# Side-chain substitutions in a minibinder against a DUF6933 protein

An aspartate projects from a helix of the DUF6933 domain-containing protein from Bacillales, placing a negative charge beside a run of methionine and isoleucine side chains. This surface is the target of a helical minibinder of 63 residues. None of the binders described here has been made or assayed, and both their structures and their binding effects are predictions.

Target sequence: MITISCTKKLFEVSSFIEEQNDESIDELFKWHANIFRLERKNNLIVINNKTRYGFILFGVKKEHFKRFNEIFINSLVENLRAEGVEDSIISKYVSRIDHIKFAKTNDRSVIGSMVDVVKMTEIIVGKFLPIKEMNIVELNKNNNKCPVVKLNIFPNDYMKETLNNYFGPADLKG

Starting binder: SDQERIDEVAREVARAQKKFIGVANDETIDGTKEIVVYLLRRNGIDVDASLDRIEEIIRRELQ

The two are predicted to dock like this:
């Protein structure tokens, strides 16, 4: 099971049904999500609670929220593959996703990370590349390689390290 | 120190932007500087005395 902590704005747009957060679930299986406007479209940002690894989905609409499990899993797999995470490890992580629970946001630091990634994306789109010319996977790699000032590790490196420690062979877990 | 952190953030952001964008011009340099300044200020680091140094680091990394 994965829990996604959604902002009020995201609940309003998505029609997700709010449930209680389960404090017993490892933070690696918890994410925060928000919706933001850019180029007159709704766009989604998702950030992992533990690692601050994240990804953006551009141009999300009502029908996408009806199939959110599929969209979330497909984007997560695509971005993790692009980071070089082994398919066996990705499959083990994804095998825990039988139900996505939607809860209230509850972590100001993770919310702050979402705000930062959205701001960086706004600057990039405003200065460099319009969304239609954007390789979304490469944008996500770029955002995950930018430093989180209070962390000593990049989000992409932290996510890879954490996944390998959780699911990797015992002699490689270091 | 704050100055070591400023330099580190400027280099790392510039390296990521170089790999992603691949083009060094006034717009990419300005946008990269805006990101660096945003991230540092967001985390309570005063960059006002280092704005020219940040830009210099970015120009070096993007070229």
């Amino acid at each position: 099971m994965i829990t996604i902590s959604c902002t009020k704005k995201l609940f309003e747009v998505s029609s997700f049904i709010e449930e209680q957060n389960d404090e017993s679930i490892d933070e690696l299986f918890k994410w925060h999500a928000n919706i933001f406007r850019l180029e007159r479209k709704n766009n989604l940002i998702v950030i992992n609670n533990k690692t601050r690894y994240g990804f953006i989905l551009f141009g999300v609409k009502k029908e996408h929220f009806k199939r959110f499990n599929e969209i979330f899993i497909n984007s997560l797999v695509e971005n993790l593959r692009a980071e070089g995470v082994e398919d066996s490890i990705i499959s083990k992580y994804v095998s825990r996703i039988d139900h996505i629970k939607f809860a209230k946001t509850n972590d100001r630091s993770v919310i702050g990370s979402m705000v930062d990634v959205v701001k960086m994306t706004e600057i990039i789109v405003g200065k460099f590349l319009p969304i239609k010319e954007m390789n979304i996977v490469e944008l996500n790699k770029n955002n995950n390689k930018c430093p989180v000032v209070k962390l000593n590790i990049f989000p992409n490196d932290y996510m890879k390290e954490t996944l390998n420690n959780y699911f990797g062979p015992a002699d490689l877990k270091g | 120190s704050d100055q070591e952190r400023i330099d580190e953030v400027a280099r790392e952001v510039a390296r990521a932007q170089k790999k992603f964008i691949g083009v060094a011009n006034d717009e990419t340099i300005d946008g990269t500087k805006e990101i660096v300044v945003y991230l540092l200020r967001r985390n309570g680091i005063d960059v006002d005395a280092s704005l020219d140094r940040i830009e210099e680091i970015i120009r070096r990394e993007l070229q």

In the starting model, the aspartate, Asp116, faces Tyr38 and Arg42 on the binder's second helix. The binder's first helix runs from a target loop containing Pro147 and Val149 to a patch around Ile124 and Leu139. Throughout, residues numbered above 100 belong to the target and all others to the binder. Each variant is made from the running best, which is initially the starting design.

## 1. A16N/K19A

In comparison to the running best, the binder carrying A16N/K19A shows a gain in predicted affinity. On the first helix, Ala16 only grazes the target, whereas Asn16 rests against Lys145 and hydrogen-bonds to its backbone. Position 19 makes no lasting contact as either lysine or alanine. The new hydrogen bond is a plausible cause, although the two effects are not separated. Both substitutions are carried forward.

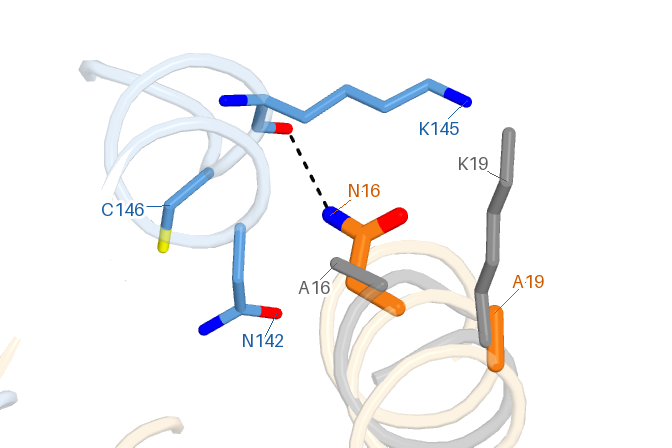
A16N/K19A near target Asn142, Lys145 and Cys146, with old side chains in gray, new ones in orange and target residues in blue. The close-ups each come from a single predicted structure, whose polar contacts are dashed; some don't hold up in repeat predictions, and the text doesn't count them.

## 2. E12L/Y38E

Under E12L/Y38E, predicted affinity goes down sharply. Leu12, on the first helix, keeps the glutamate's contacts with Pro147 and Phe154. On the second helix, Glu38 still meets Lys119 but loses the tyrosine's hydrogen bond and packing with Asp116, while binder Leu39 shifts from Met120 to Asp116. Replacing the ring with a carboxylate beside an aspartate seems the likelier problem. Neither substitution is kept.

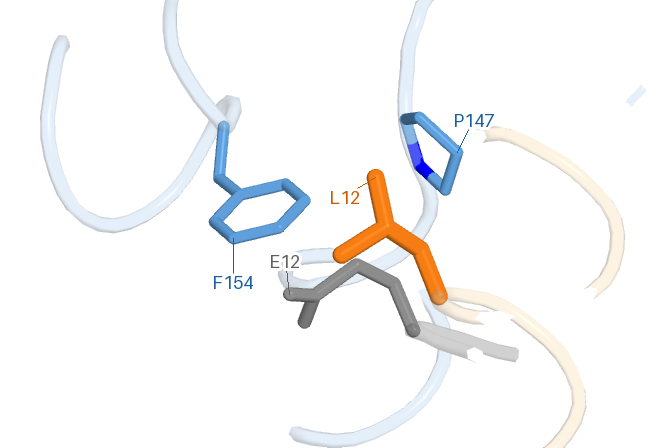
E12L beside target Pro147 and Phe154.

## 3. Y38F/L39A

Variant Y38F/L39A, modelled against the target, gives a large loss in affinity. Phenylalanine lacks the hydroxyl with which Tyr38 can bond to Asp116, and alanine removes most of the side chain that lies against Met120 and Cys146. The variant cannot be placed reliably on the target, so its contacts are unknown and either change could be responsible.

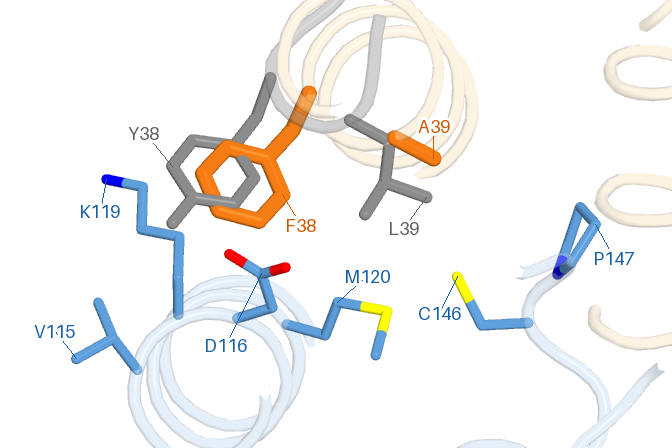
Y38F/L39A with target Asp116, Lys119, Met120 and Cys146.

## 4. N16E/Y38R/R42F

In the presence of N16E/Y38R/R42F, predicted binding appears greatly diminished. The replaced residues supply the hydrogen bond to the Lys145 backbone and both a hydrogen bond and a salt bridge to Asp116. No dependable binding arrangement emerges, and the loss cannot be divided among the three substitutions.

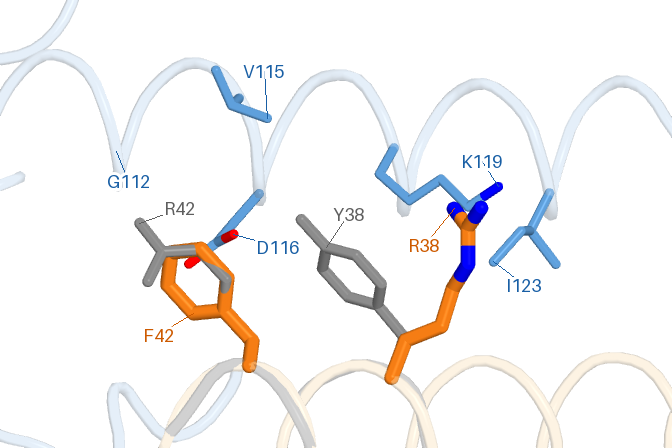
Y38R/R42F near target Gly112, Asp116 and Lys119, with the variant laid onto the earlier design's pose.

## 5. R42L

Compared with the running best, the binder carrying R42L shows a large loss of predicted affinity. Arg42 lies against Asp116 and forms a salt bridge with it, but the shorter, neutral leucine hardly reaches it. Packing also lapses between Glu12 and Pro147, Phe20 and Ile124, and Leu39 and Met120. This single substitution suggests that the charge pair helps seat both helices.

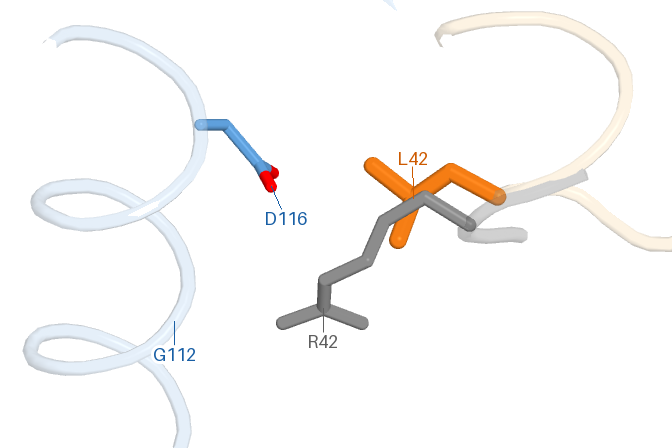
R42L beside target Gly112 and Asp116.

## 6. Q17I/F20Y/Y38D

Under Q17I/F20Y/Y38D, computed affinity falls steeply. On the first helix, Ile17 exchanges a hydrogen bond to Asn142 for contact with Met120 and Ile123, and Tyr20 adds hydrogen bonds to the backbone of Glu138 and Leu139. Asp38 pairs with Lys119 but leaves Asp116, and binder Asn16, Ile21 and Glu34 each lose packing. The new polar contacts apparently fail to repay what is given up.

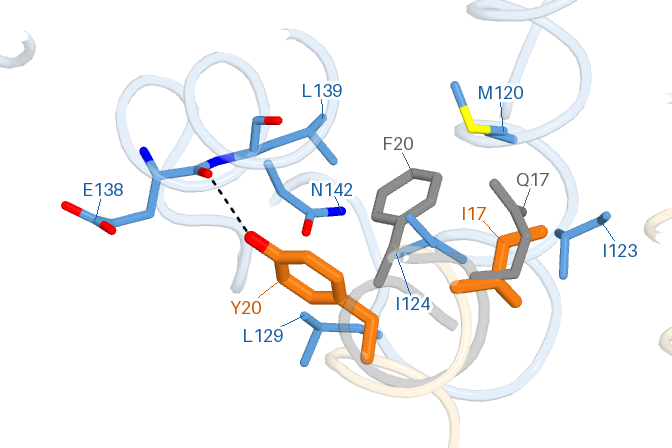
Q17I/F20Y among target Met120, Ile123, Glu138, Leu139 and Asn142, with the old binder laid onto the new pose.

## 7. E34Q/Y38Q

Variant E34Q/Y38Q, assessed against the target, gives a large predicted loss in affinity. On the second helix, Gln34 trades packing against Ile123 for a hydrogen bond to Lys119. Gln38 still hydrogen-bonds to Asp116 but lacks the ring's packing against that residue and Lys119. A hydrogen bond alone may therefore be insufficient at position 38, although the second substitution and lost contacts along the first helix complicate that reading.

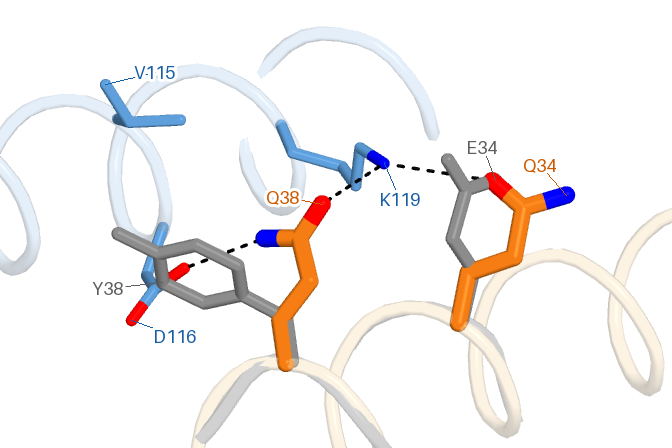
E34Q/Y38Q near target Val115, Asp116 and Lys119, with the old binder laid onto the new pose.

## 8. L39D

In the presence of L39D, modelled binding appears diminished. Leu39 sits against the sulfur-containing side chains of Met120 and Cys146. Aspartate instead contacts Pro147 and Val148, hydrogen-bonding to the backbone of the latter. That bond probably does not offset the lost hydrophobic contact and the cost of drawing a charge away from water.

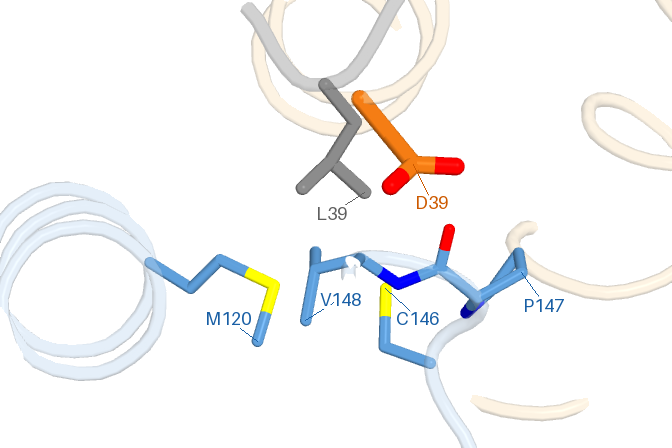
L39D among target Met120, Cys146, Pro147 and Val148.

## 9. V9W/E12Y/G31L

Relative to the running best, the binder carrying V9W/E12Y/G31L shows essentially no change in predicted affinity. Trp9 meets Pro147 as valine does, and Tyr12 keeps Phe154 but loses Pro147. On the second helix, Leu31 rests against Lys127, which glycine only skims. Other contacts are both gained and lost, so the added bulk seems to redistribute packing without net benefit. The running best remains A16N/K19A.

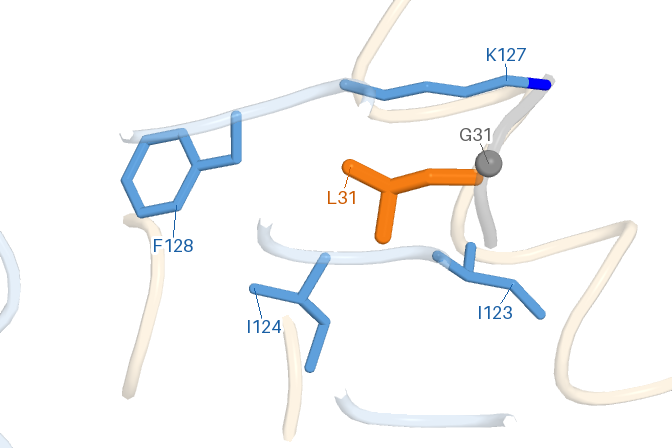
G31L beside target Ile123, Ile124, Lys127 and Phe128.

## 10. N16Y

Under N16Y, predicted affinity drops markedly. Tyrosine spreads across Lys141, Asn142 and Lys145, touching more target residues than asparagine does, but the hydrogen bond to the Lys145 backbone disappears. Contact with Leu129 also passes from binder Ile21 to Phe20. A well-placed polar group appears to matter more here than broad contact.

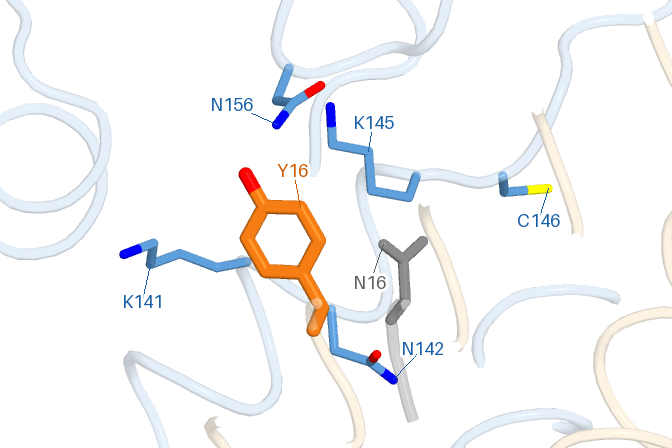
N16Y beside target Lys141, Asn142 and Lys145.

## 11. N16A/E27R/N43D

Variant N16A/E27R/N43D, modelled against the target, loses affinity. Returning to Ala16 removes the hydrogen bond to Lys145. On the second helix, Arg27 lies along Lys127 and bonds to its backbone, where glutamate makes only marginal contact, and Asp43 retains the asparagine's contact with Val149. The result is consistent with a useful role for Asn16 but does not isolate it.

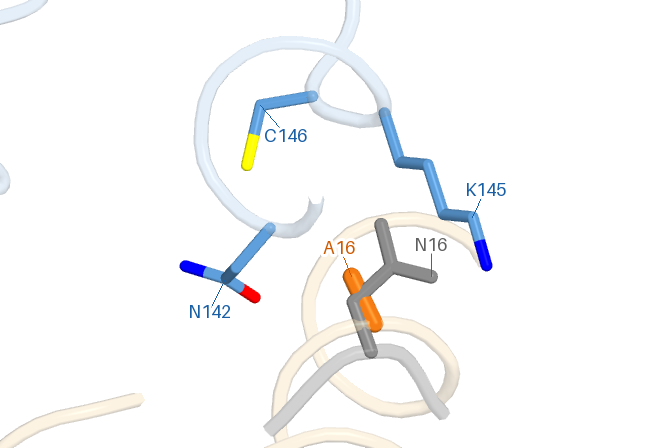
N16A near target Asn142, Lys145 and Cys146.

## 12. R5N/F20Y

In the presence of R5N/F20Y, predicted binding appears weakened. Near the start of the first helix, Arg5 contacts Val149 and hydrogen-bonds to its backbone, whereas Asn5 has no stable partner. Tyr20 keeps Glu138, Leu139 and Asn142 but loses the phenylalanine's contacts with Ile124 and Met134. The hydroxyl may fit poorly among these nonpolar residues, though losing the arginine could equally explain the decline.

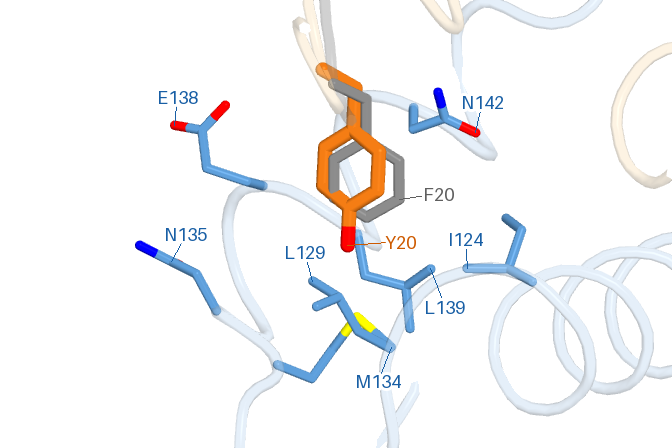
F20Y among target Ile124, Met134, Glu138, Leu139 and Asn142.

## 13. Y38K

In comparison to the running best, the binder carrying Y38K shows a severe loss of predicted affinity. Lysine might seem a natural partner for Asp116, yet the binder no longer adopts a well-defined position on the target. A flexible chain probably cannot replace the ring's packing against Asp116 and Lys119, and the latter may also repel the new positive charge.

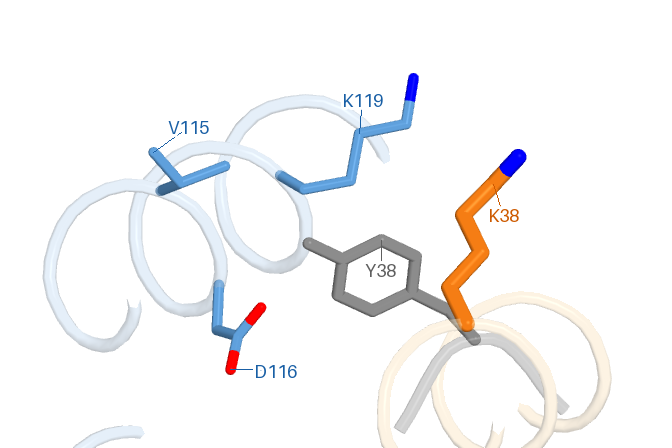
Y38K with target Val115, Asp116 and Lys119.

## 14. N16Q/Y38L

Under N16Q/Y38L, computed affinity goes down substantially. Gln16, one methylene longer than asparagine, touches Asn142 and Lys145 without making the backbone hydrogen bond. Leu38 preserves contact with Lys119 but none with Asp116. Each substitution thus keeps some packing while removing a hydrogen bond, and both may contribute to the loss.

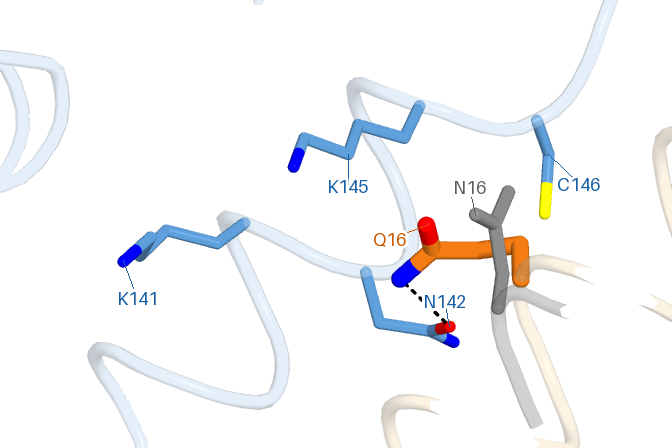
N16Q near target Lys141, Asn142 and Lys145.

## 15. Y38E

Variant Y38E, evaluated against the target, gives a large loss in predicted affinity. Glu38 abandons Asp116 and Lys119 and merely brushes Ile123, while binder Leu39 again moves from Met120 to Asp116. The substitution is therefore damaging without E12L, its companion in variant 2. Since lysine also fares badly here, loss of the tyrosine is a better general explanation than the sign of the new charge.

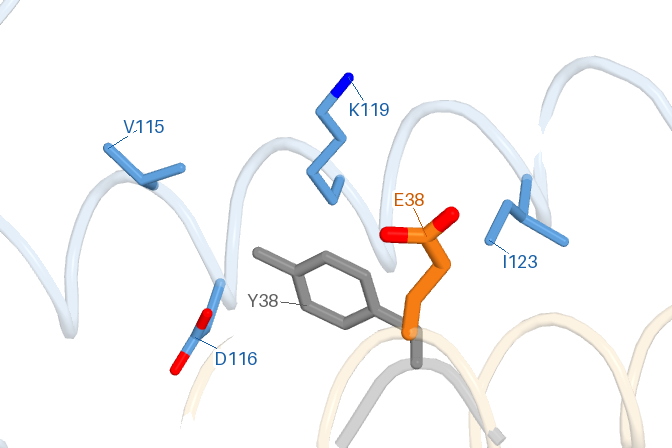
Y38E with target Asp116, Lys119 and Ile123.

## 16. V9E/Q17F/F20A

In the presence of V9E/Q17F/F20A, modelled binding appears reduced. Glu9 remains against Pro147, although binder Glu12 and Val13 lose touch with it. Ala20 gives up the phenylalanine's packing with Ile124, Met134, Glu138 and Leu139 and scarcely reaches Asn142. Phe17 exchanges the hydrogen bond to Asn142 for contact with Ile124 and Phe128, which may partly compensate for the missing ring at position 20.

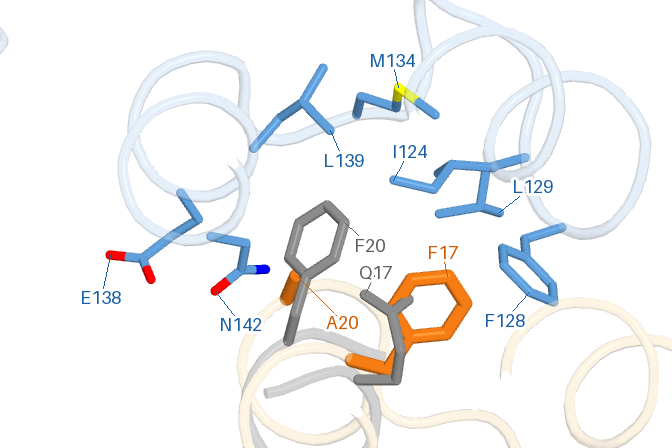
Q17F/F20A among target Ile124, Phe128, Met134, Leu139 and Asn142.

## 17. F20K

Compared with the running best, the binder carrying F20K shows a large loss of predicted affinity. The model yields no trustworthy placement from which to read new contacts. Phe20 occupies a pocket lined in part by Ile124, Met134 and Leu139, and lysine presumably fills it poorly while introducing a charge that is costly to bury, even with Glu138 nearby.

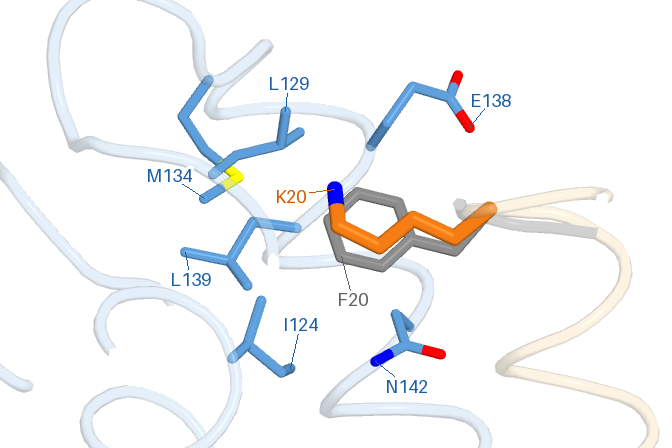
F20K with target Ile124, Met134, Glu138 and Leu139.

## 18. N43E

Under N43E, predicted affinity goes up. Asn43 rests against Val149, whereas Glu43 only grazes it, so the local contacts do not explain the gain. Elsewhere, Phe20 gains Leu129, Ile35 gains Ile124 and Glu34 forms a salt bridge with Lys127, while Glu12 and Val13 leave Pro147 and Ile21 leaves Leu129. A small reseating of the binder, or attraction to the nearby target Lys150, is possible but unproven. N43E joins A16N/K19A in the running best.

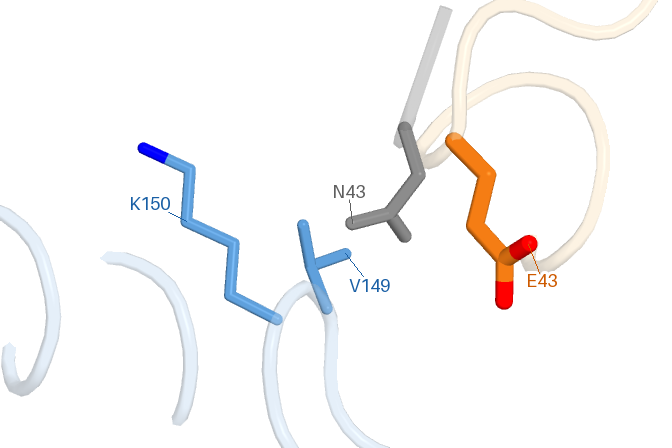
N43E beside target Val149 and Lys150.

## 19. Q17L/E27R/L62F

Variant Q17L/E27R/L62F, modelled against the target, gains affinity. Leu17 replaces the hydrogen bond to Asn142 with hydrophobic packing against Ile124. Arg27, unlike the barely engaged glutamate, lies along Lys127 and hydrogen-bonds to the Gly126 backbone. Position 62, on the third helix, has no persistent contact before or after. Binder Ile21 takes Leu129 back from Phe20, and the Glu34 salt bridge lapses. Leu17 and Arg27 are plausible contributors, but neither is isolated, and E27R also occurs in the unfavorable variant 11. All three substitutions are kept.

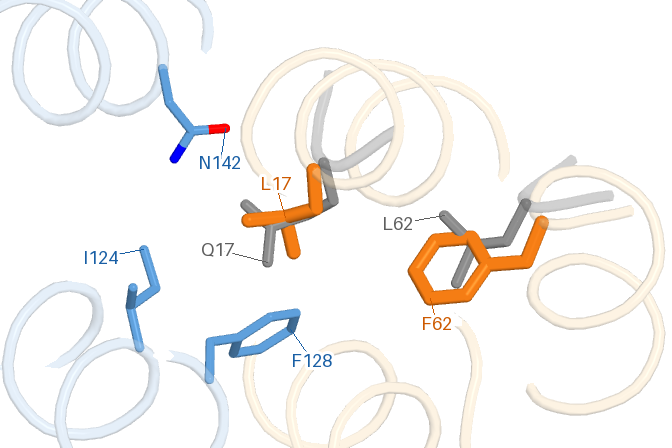
Q17L/L62F, shown with target Ile124, Phe128 and Asn142.

## The resulting design and the preferences of the target

The best design overall carries A16N/Q17L/K19A/E27R/N43E/L62F. It is predicted to bind far better than the starting design, and its interface is modelled with confidence.

Final binder: SDQERIDEVAREVARNLKAFIGVANDRTIDGTKEIVVYLLRREGIDVDASLDRIEEIIRREFQ

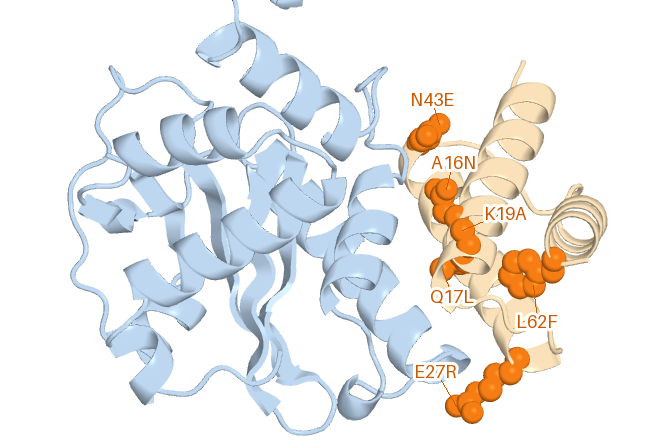
The whole final complex, with the target in pale blue, the binder in pale orange and side chains that differ from the start as orange spheres.

The predictions favor a binder that meets target Asp116 with both a tyrosine at position 38, for packing and a hydrogen bond, and an arginine at position 42, for a salt bridge. They also favor phenylalanine at position 20 against Ile124, Met134 and Leu139, leucine at position 39 against Met120, and the short amide of asparagine at position 16 for the Lys145 backbone. Each preference is supported by at least one single substitution.

Around this core, glutamate is preferred to asparagine at position 43, for reasons that remain unclear. Leucine at position 17 and arginine at position 27 have support only as part of a group. Binder Ile21 and Ile35 add nonpolar packing and Asp30 pairs with target Lys127, but these positions are never varied.

The predictions argue against replacing Tyr38, since every variant lacking it fares much worse. They also disfavor lysine in the pocket at position 20, aspartate at position 39, leucine in place of Arg42 and a bulky ring at position 16. Added bulk at positions 9, 12 and 31 together brings no net gain. On this surface, the models favor keeping nonpolar side chains on the hydrophobic patches and matching polar ones in length and shape to Asp116 and the exposed backbone.